# Reshaping a nanobody against an acyl carrier protein

The target is an acyl carrier protein from Salinisphaera.

Target sequence: MNEQLRSVIADALDLEPAEVTPELTRGSDAVAWDSMGHLRLITAVEETFDIRLSMDEIEGITTAAELDGCVTTHTANK

Starting nanobody, numbered sequentially rather than by an antibody scheme: QVQLQESGGGLVQPGGSLRLSCAASGDNLSSFLIGWYRQAPGHQRELVAVKYPSDRILYTESVKGRFTISRDNARKMVYLQMNSLKPEDTAVYYCNALLRKKVGGRFRFSEYWGQGTQVTVSS

A model of the two together, with the target as the first chain:
């Protein structure tokens, strides 16, 4: 998993970097990856990688691994 | 610091319309993401609409074409116009303001919520 992305996820969800695993899942953990946490995360990712996600992508991402794959796809298209 | 107060909720028949208002006080909101969320009983709070400082707008799929988010910075008001209301739109609606800053390579977030306003769509 991209290390810059790990740092962004940690910041947005108020986690330690070591708590950010590829399996980290929206809505099922004790952490603040609820609807607002998701928006914090998406906006920080968009700024960090200079990308713009569609609403379909934003609604469909549920794990840190999926977000990493989405970032990889968008940055390859730049 | 920002304080938000929603109004405009109520009971409406299917197909009806409501306009929700959110009065803001405190800091200037021009750099905030402004949003509306909703929560039905037994469900998690979900995003309905968000308006970026850049004027980019996102809507959840179920409300596209029916709901419109807007804001009036001079009056410190945020609005959600809800048309063609359906029973599945029944929820408590929350106004939200999010400020994102980058300090020393790290993101800091300030988020503010209103108290919520009930919208009930029922025959």

Every structure and binding effect described here is computed, and none is measured.

## 1. E111->V

In the starting design, our first parent, CDR3 residue E111 forms a salt bridge with the target's R40. The E111->V mutant is predicted to keep about the parent's affinity. Valine gives up the bridge and leans on target M36, while binder L33 picks up target L39 and binder E61 approaches target E59. The gains and losses may simply cancel, and the parent stays.

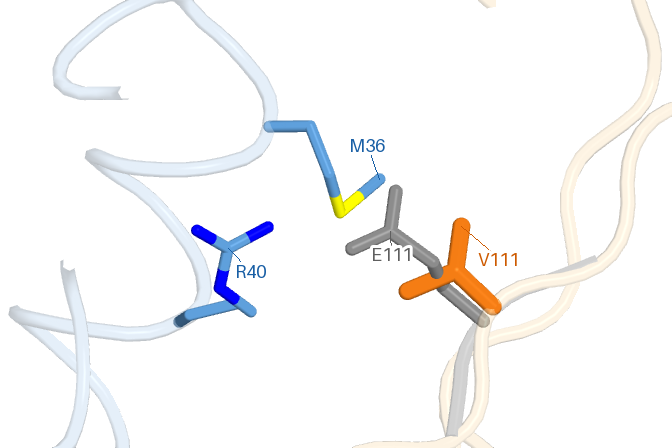
E111->V beside target M36 and R40, with the old side chain in gray, the new one in orange and target residues in blue. The close-ups each come from a single predicted structure, whose polar contacts are dashed; the text goes by what most predictions agree on, which may be fewer bonds.

## 2. K102->R

K102, also in CDR3, has no lasting contact with the target. If we introduce K102->R, we expect essentially unchanged binding. Arginine reaches a salt bridge with target E47 and a hydrogen bond to T48, but ordering a flexible, solvated side chain may cost as much as these return. We keep lysine.

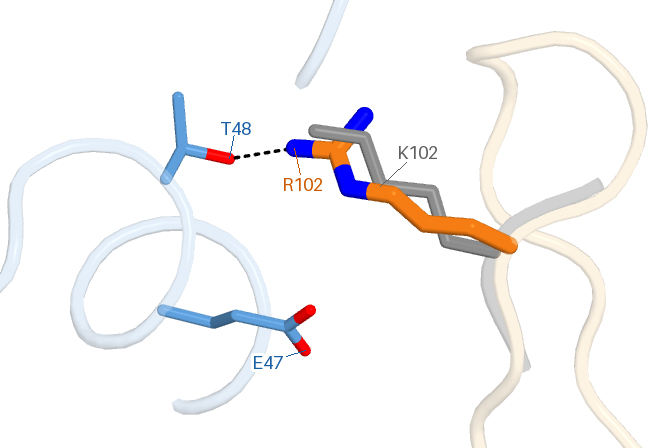
K102->R with target E47 and T48.

## 3. R106->I

R106 in CDR3 lies against the target's D11 and pairs with its charge. Given R106->I, the binder is predicted to bind less well. Isoleucine only grazes D11, and the neighboring binder residue F107 loses both its backbone hydrogen bond to D11 and its contact with target V8. The arginine probably holds this stretch of loop against the helix, so it stays.

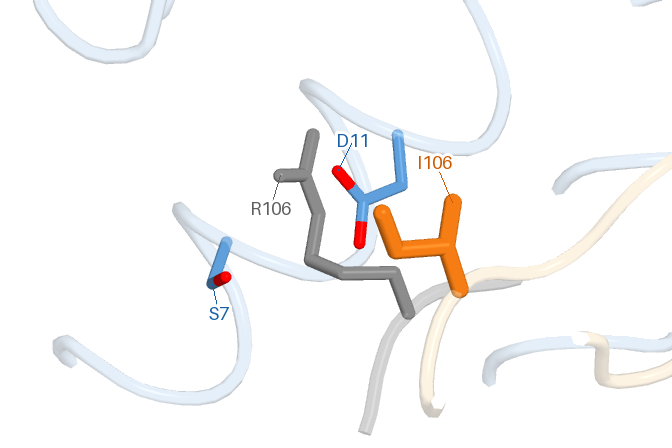
R106->I near target S7 and D11.

## 4. Y52->N

Y52 in CDR2 rests on target T43 and hydrogen bonds to E46. The Y52->N mutant is predicted to lose a great deal of affinity. No reliable bound arrangement emerges, so there are no new contacts to inspect. Asparagine may be too short to replace the ring and its hydroxyl, and the parent is unchanged.

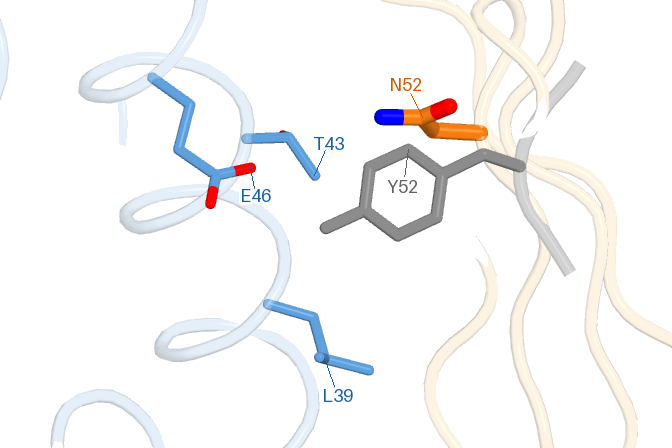
Y52->N with target L39, T43 and E46.

## 5. L98->Q

CDR3 residue L98 sits among the target's M36, L39 and R40. With L98->Q, what we see in the model is much looser binding. The complex again cannot be placed with confidence. A polar amide would presumably shed water here without finding good partners among the largely greasy surroundings. Leucine stays.

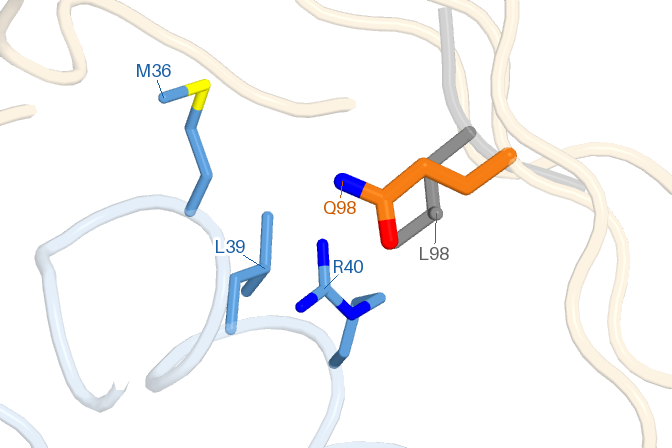
L98->Q among target M36, L39 and R40.

## 6. R100->V

R100 in CDR3 stretches across target T43, A44 and E47, hydrogen bonding to T43 and forming a salt bridge with E47. If the binder is given R100->V, it is expected to bind better. Valine touches only T43, and binder L33 settles onto target L39 and T43. Meanwhile binder Y52 lets go of target T43 and E46, and binder F107 leaves target V8.

With so many contacts lost, the improvement is hard to explain from them alone. A compact nonpolar side chain may let the loops seat more comfortably around T43. This mutant becomes the parent.

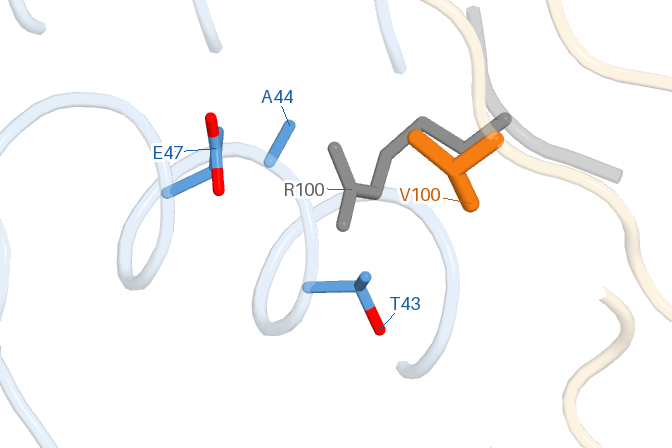
R100->V with target T43, A44 and E47.

## 7. L33->I

L33 in CDR1 now touches target L39 and T43. The L33->I mutant should, by the prediction, retain roughly the parent's affinity. Isoleucine keeps T43 but misses L39, while binder L47 in the framework meets target M55. The site seems to accept either aliphatic shape, and we stay with leucine.

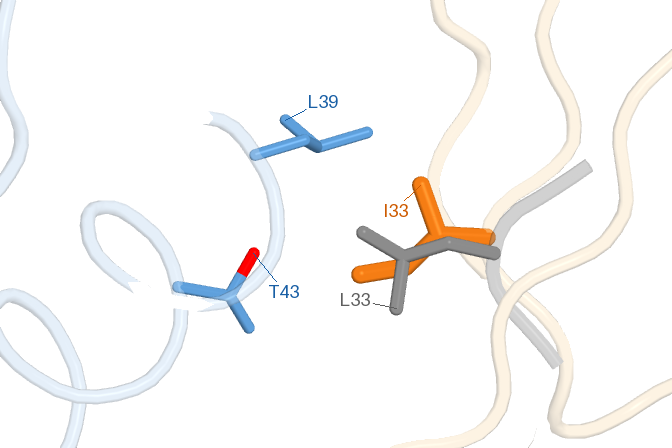
L33->I beside target L39 and T43.

## 8. F107->W

F107 in CDR3 lays its ring against target A44 and E47, with its backbone hydrogen bonded to D11. If we introduce F107->W, the computed result is tighter binding. Tryptophan preserves those interactions, extends to target V8, D11 and T48, and adds a hydrogen bond to T48. The larger indole probably fills the space between these helical stretches more completely, and it carries an NH donor that phenylalanine lacks. W107 joins V100 in the new parent.

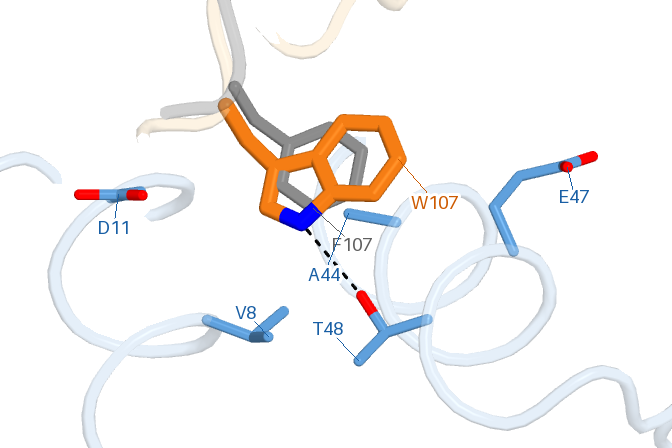
F107->W among target V8, D11, A44, E47 and T48.

## 9. R56->T

R56 in CDR2 forms a salt bridge with target E46, hydrogen bonds to the backbone of L53, and lies along R52 despite their like charges. Given R56->T, the binder is predicted to bind far worse. Threonine merely brushes R52, and the framework residues Y37 and R45 lose their hold on target S35. A short, neutral side chain apparently cannot anchor this region, and the effect spreads across the interface. We keep arginine.

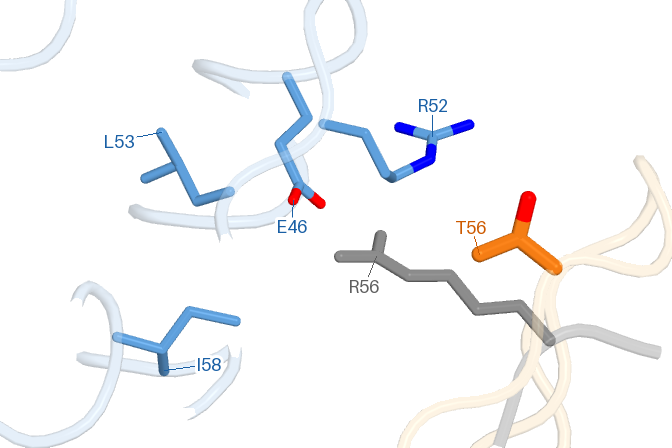
R56->T with target E46, R52, L53 and I58.

## 10. Y59->R

Y59 in CDR2 makes only glancing contact with target M55. The Y59->R mutant is expected to match the parent's affinity, more or less. Arginine is just as remote from M55, although binder L58 gains a contact with target I58. The position is probably too peripheral to matter much, and the substitution is not carried forward.

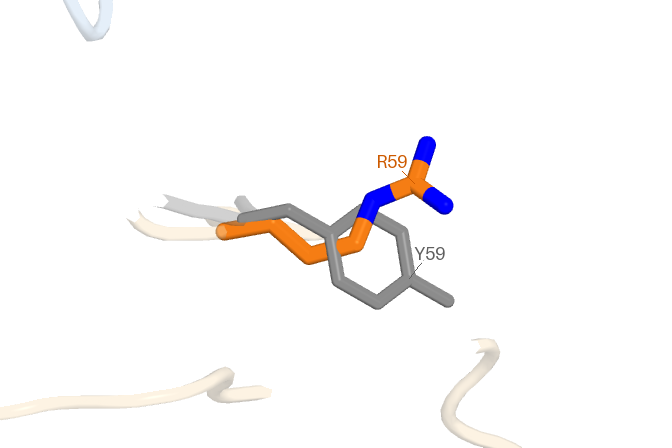
Y59->R, with no target residue near enough to be drawn.

## 11. W107->L

The parent's W107 spans target V8, D11, A44, E47 and T48, with hydrogen bonds to D11 and T48. If we introduce W107->L, we expect much weaker binding. Leucine retains only V8. On the binder, R106 also loses its salt bridge to target D11, L98 leaves target L39, and Y37 leaves target S35. Taken with the phenylalanine result, this suggests that a broad aromatic face is needed to seat CDR3. Tryptophan stays.

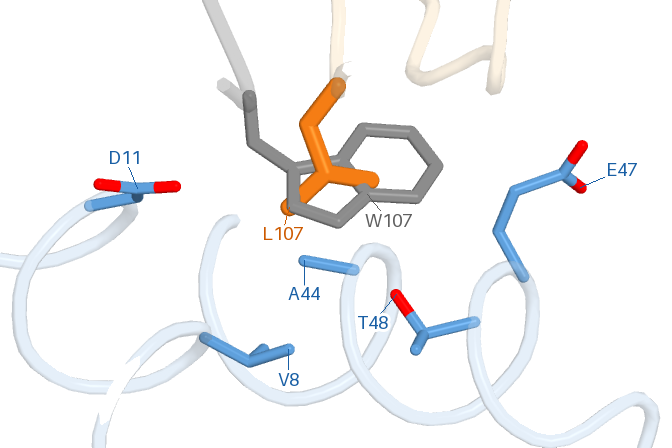
W107->L among target V8, D11, A44, E47 and T48.

## 12. V100->G

The parent's V100 rests against target T43. If the binder is given V100->G, it is predicted to bind more weakly. Glycine has no persistent contact, and binder W107 slips off target T48. So valine's advantage over arginine is unlikely to be just the removal of bulk: some side chain seems necessary to cover T43, and perhaps to stiffen the loop. The parent stands.

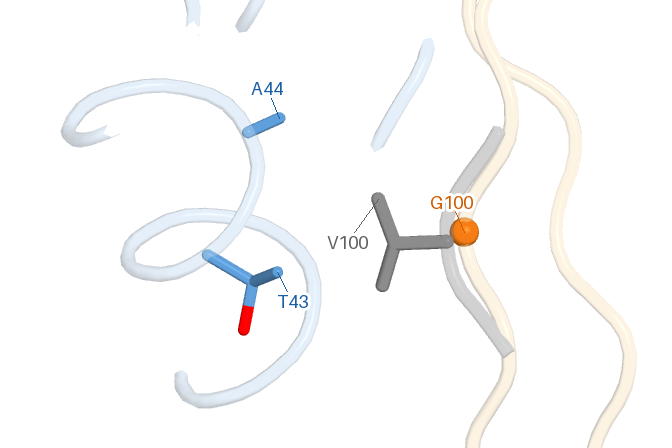
V100->G near target T43 and A44.

## 13. L58->F

L58 in CDR2 makes a hydrophobic contact with target M55. The L58->F mutant is computed to lose affinity. Phenylalanine still touches M55, so the contacts do not explain the drop. The rigid ring may fit less well than leucine, which we retain.

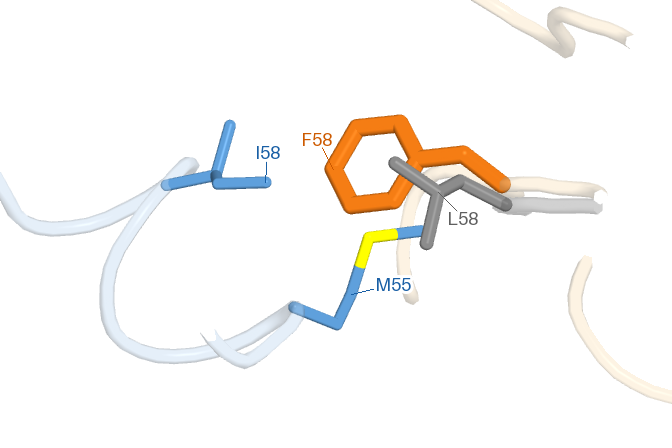
L58->F with target M55 and I58.

## 14. F109->D

F109 in CDR3 covers target A12, R40 and A44. With F109->D, the model points to far looser binding. It finds no convincing way to dock the mutant. Aspartate could in principle pair with R40, but it would probably leave the alanines uncovered and bring a charge onto nonpolar surface. The parent is unchanged.

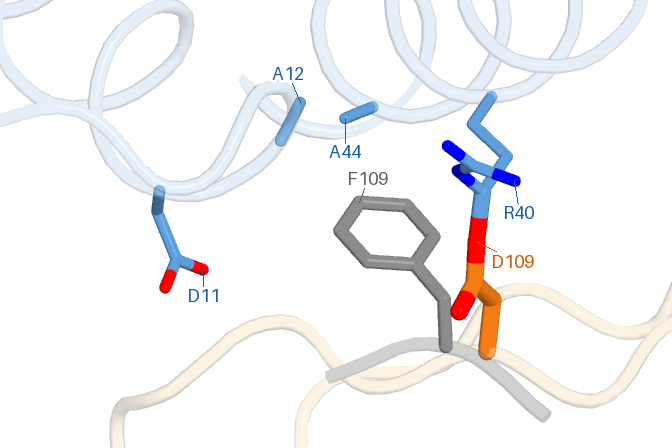
F109->D with target D11, A12, R40 and A44.

## 15. F109->R

This substitution puts the opposite charge in place of the same ring, over target A12, R40 and A44. Given F109->R, the binder is expected to bind much worse. Here too the bound structure is left uncertain. Repulsion from R40 could contribute, but since both charges fare badly, losing the hydrophobic ring is the simpler explanation. Phenylalanine stays.

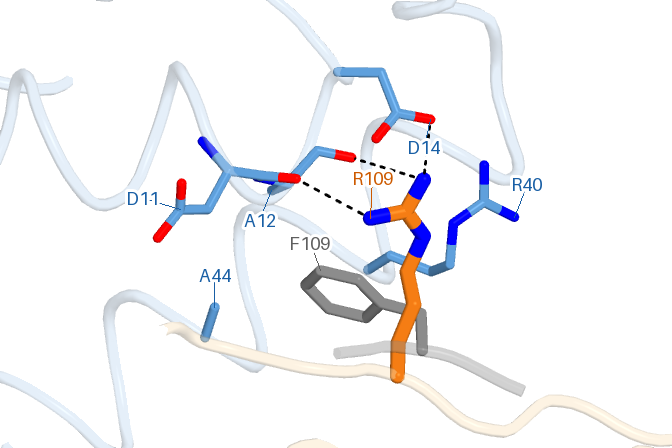
F109->R with target D11, A12, D14, R40 and A44.

## 16. N96->G

N96, at the base of CDR3, touches target M36. The N96->G mutant is predicted to hold about the same affinity. Glycine scarcely reaches M36, and binder L47 gains a backbone hydrogen bond to target S35. Binder Y37, L98 and W113 also surround M36, which may make the asparagine dispensable. With nothing gained, the parent stays.

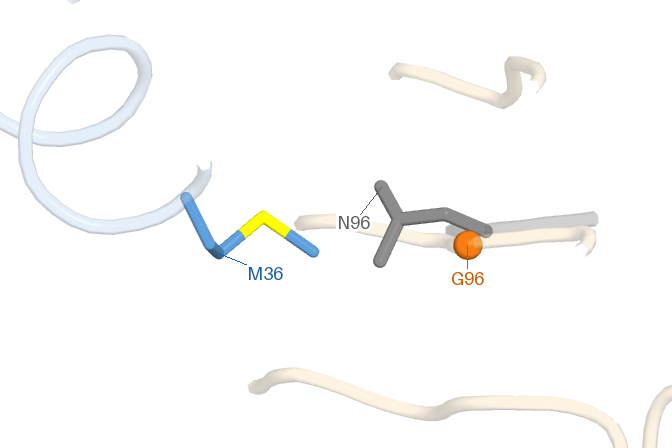
N96->G beside target M36.

## 17. E111->V

This substitution returns on a parent carrying V100 and W107, where E111 touches target M36 as well as forming its salt bridge with R40. If we introduce E111->V here, the prediction is tighter binding. Valine keeps the M36 contact and drops the bridge, with no other contact changing.

A nonpolar neighbor plausibly suits methionine better than a carboxylate does. The same substitution was neutral in the starting design, so the benefit appears to depend on the reshaped CDR3, though we cannot assign that to V100 or W107 individually. This mutant becomes the parent.

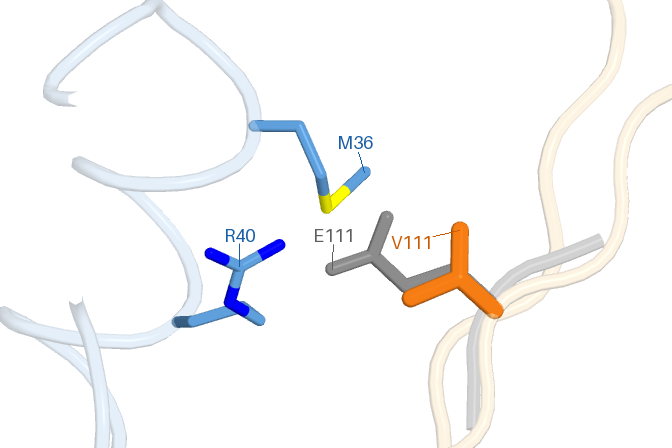
E111->V on the V100 and W107 parent, with target M36 and R40.

## 18. R56->H

Binder R56 still links target E46 and the L53 backbone while lying against R52. If the binder is given R56->H, it is predicted to bind far more weakly. Histidine rests on R52 but makes neither polar link. Binder V100 gains target A44, while binder Y37 loses target S35. Being shorter and mostly uncharged, histidine is probably a poor stand-in for the guanidinium, and we keep arginine.

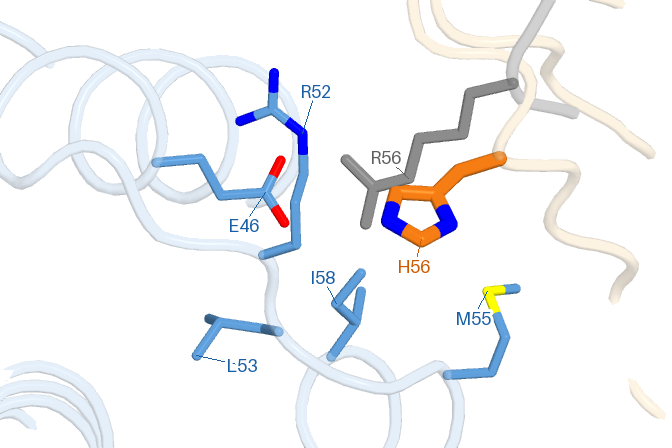
R56->H with target E46, R52, L53, M55 and I58.

## 19. R56->Q

Here glutamine replaces the arginine that ties CDR2 to target E46, R52 and L53. The R56->Q mutant is expected to lose much of its affinity. Glutamine hardly reaches R52, and although binder V100 again picks up target A44, framework T60 loses its hydrogen bond to target E59. Threonine, histidine and glutamine all miss the E46 and L53 interactions, which suggests that the site needs arginine's reach and positive charge. The parent stays.

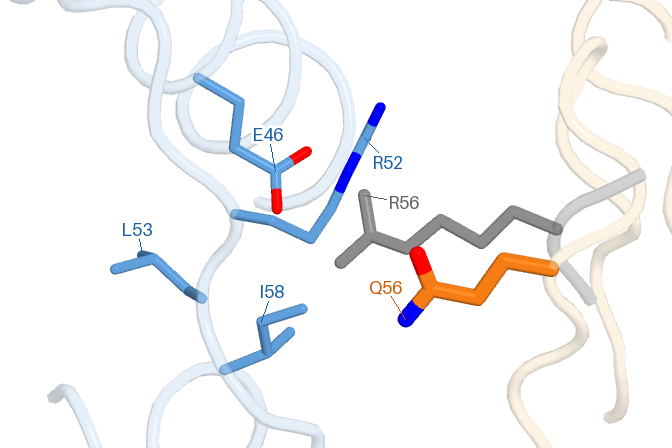
R56->Q with target E46, R52, L53 and I58.

## The resulting design

The best design is mutant 17, which carries R100->V + F107->W + E111->V, all in CDR3. It is predicted to bind far better than the starting nanobody, with a confidently modelled interface.

Final sequence: QVQLQESGGGLVQPGGSLRLSCAASGDNLSSFLIGWYRQAPGHQRELVAVKYPSDRILYTESVKGRFTISRDNARKMVYLQMNSLKPEDTAVYYCNALLVKKVGGRWRFSVYWGQGTQVTVSS

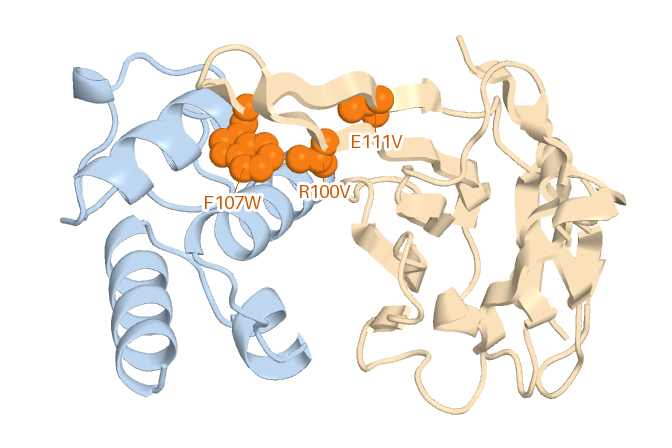
The whole final complex, with the target in pale blue, the binder in pale orange and the side chains that differ from the start as orange spheres.

## What this target wants from a binder

The predictions favor hydrophobic cover along the target's helical face from M36 to T48 and across to V8 and A12. On the binder, that means a large aromatic at 107, with tryptophan the best tried, phenylalanine at 109 and leucine at 98. Compact valines suit 100, against target T43, and 111, against target M36, although the latter helps only alongside the other CDR3 changes. Binder L33, Y37 and W113 complete this surface, and L58 meets target M55.

They also favor arginine at binder 56, for target E46 and the L53 backbone, and at 106, for target D11. Other salt bridges count for less: those from 100 and 111 can be traded away, and adding one from 102 brings no predicted gain. Positions 59 and 96 tolerate the substitutions tried.

The changes to avoid, on these predictions, are polar or charged replacements at 98 and 109, shorter side chains at 56 and 106, leucine at 107, glycine at 100 and phenylalanine at 58. Y52 is also best kept: it loses its target contacts once V100 is present, but replacing it with asparagine in the starting design carries a large predicted cost.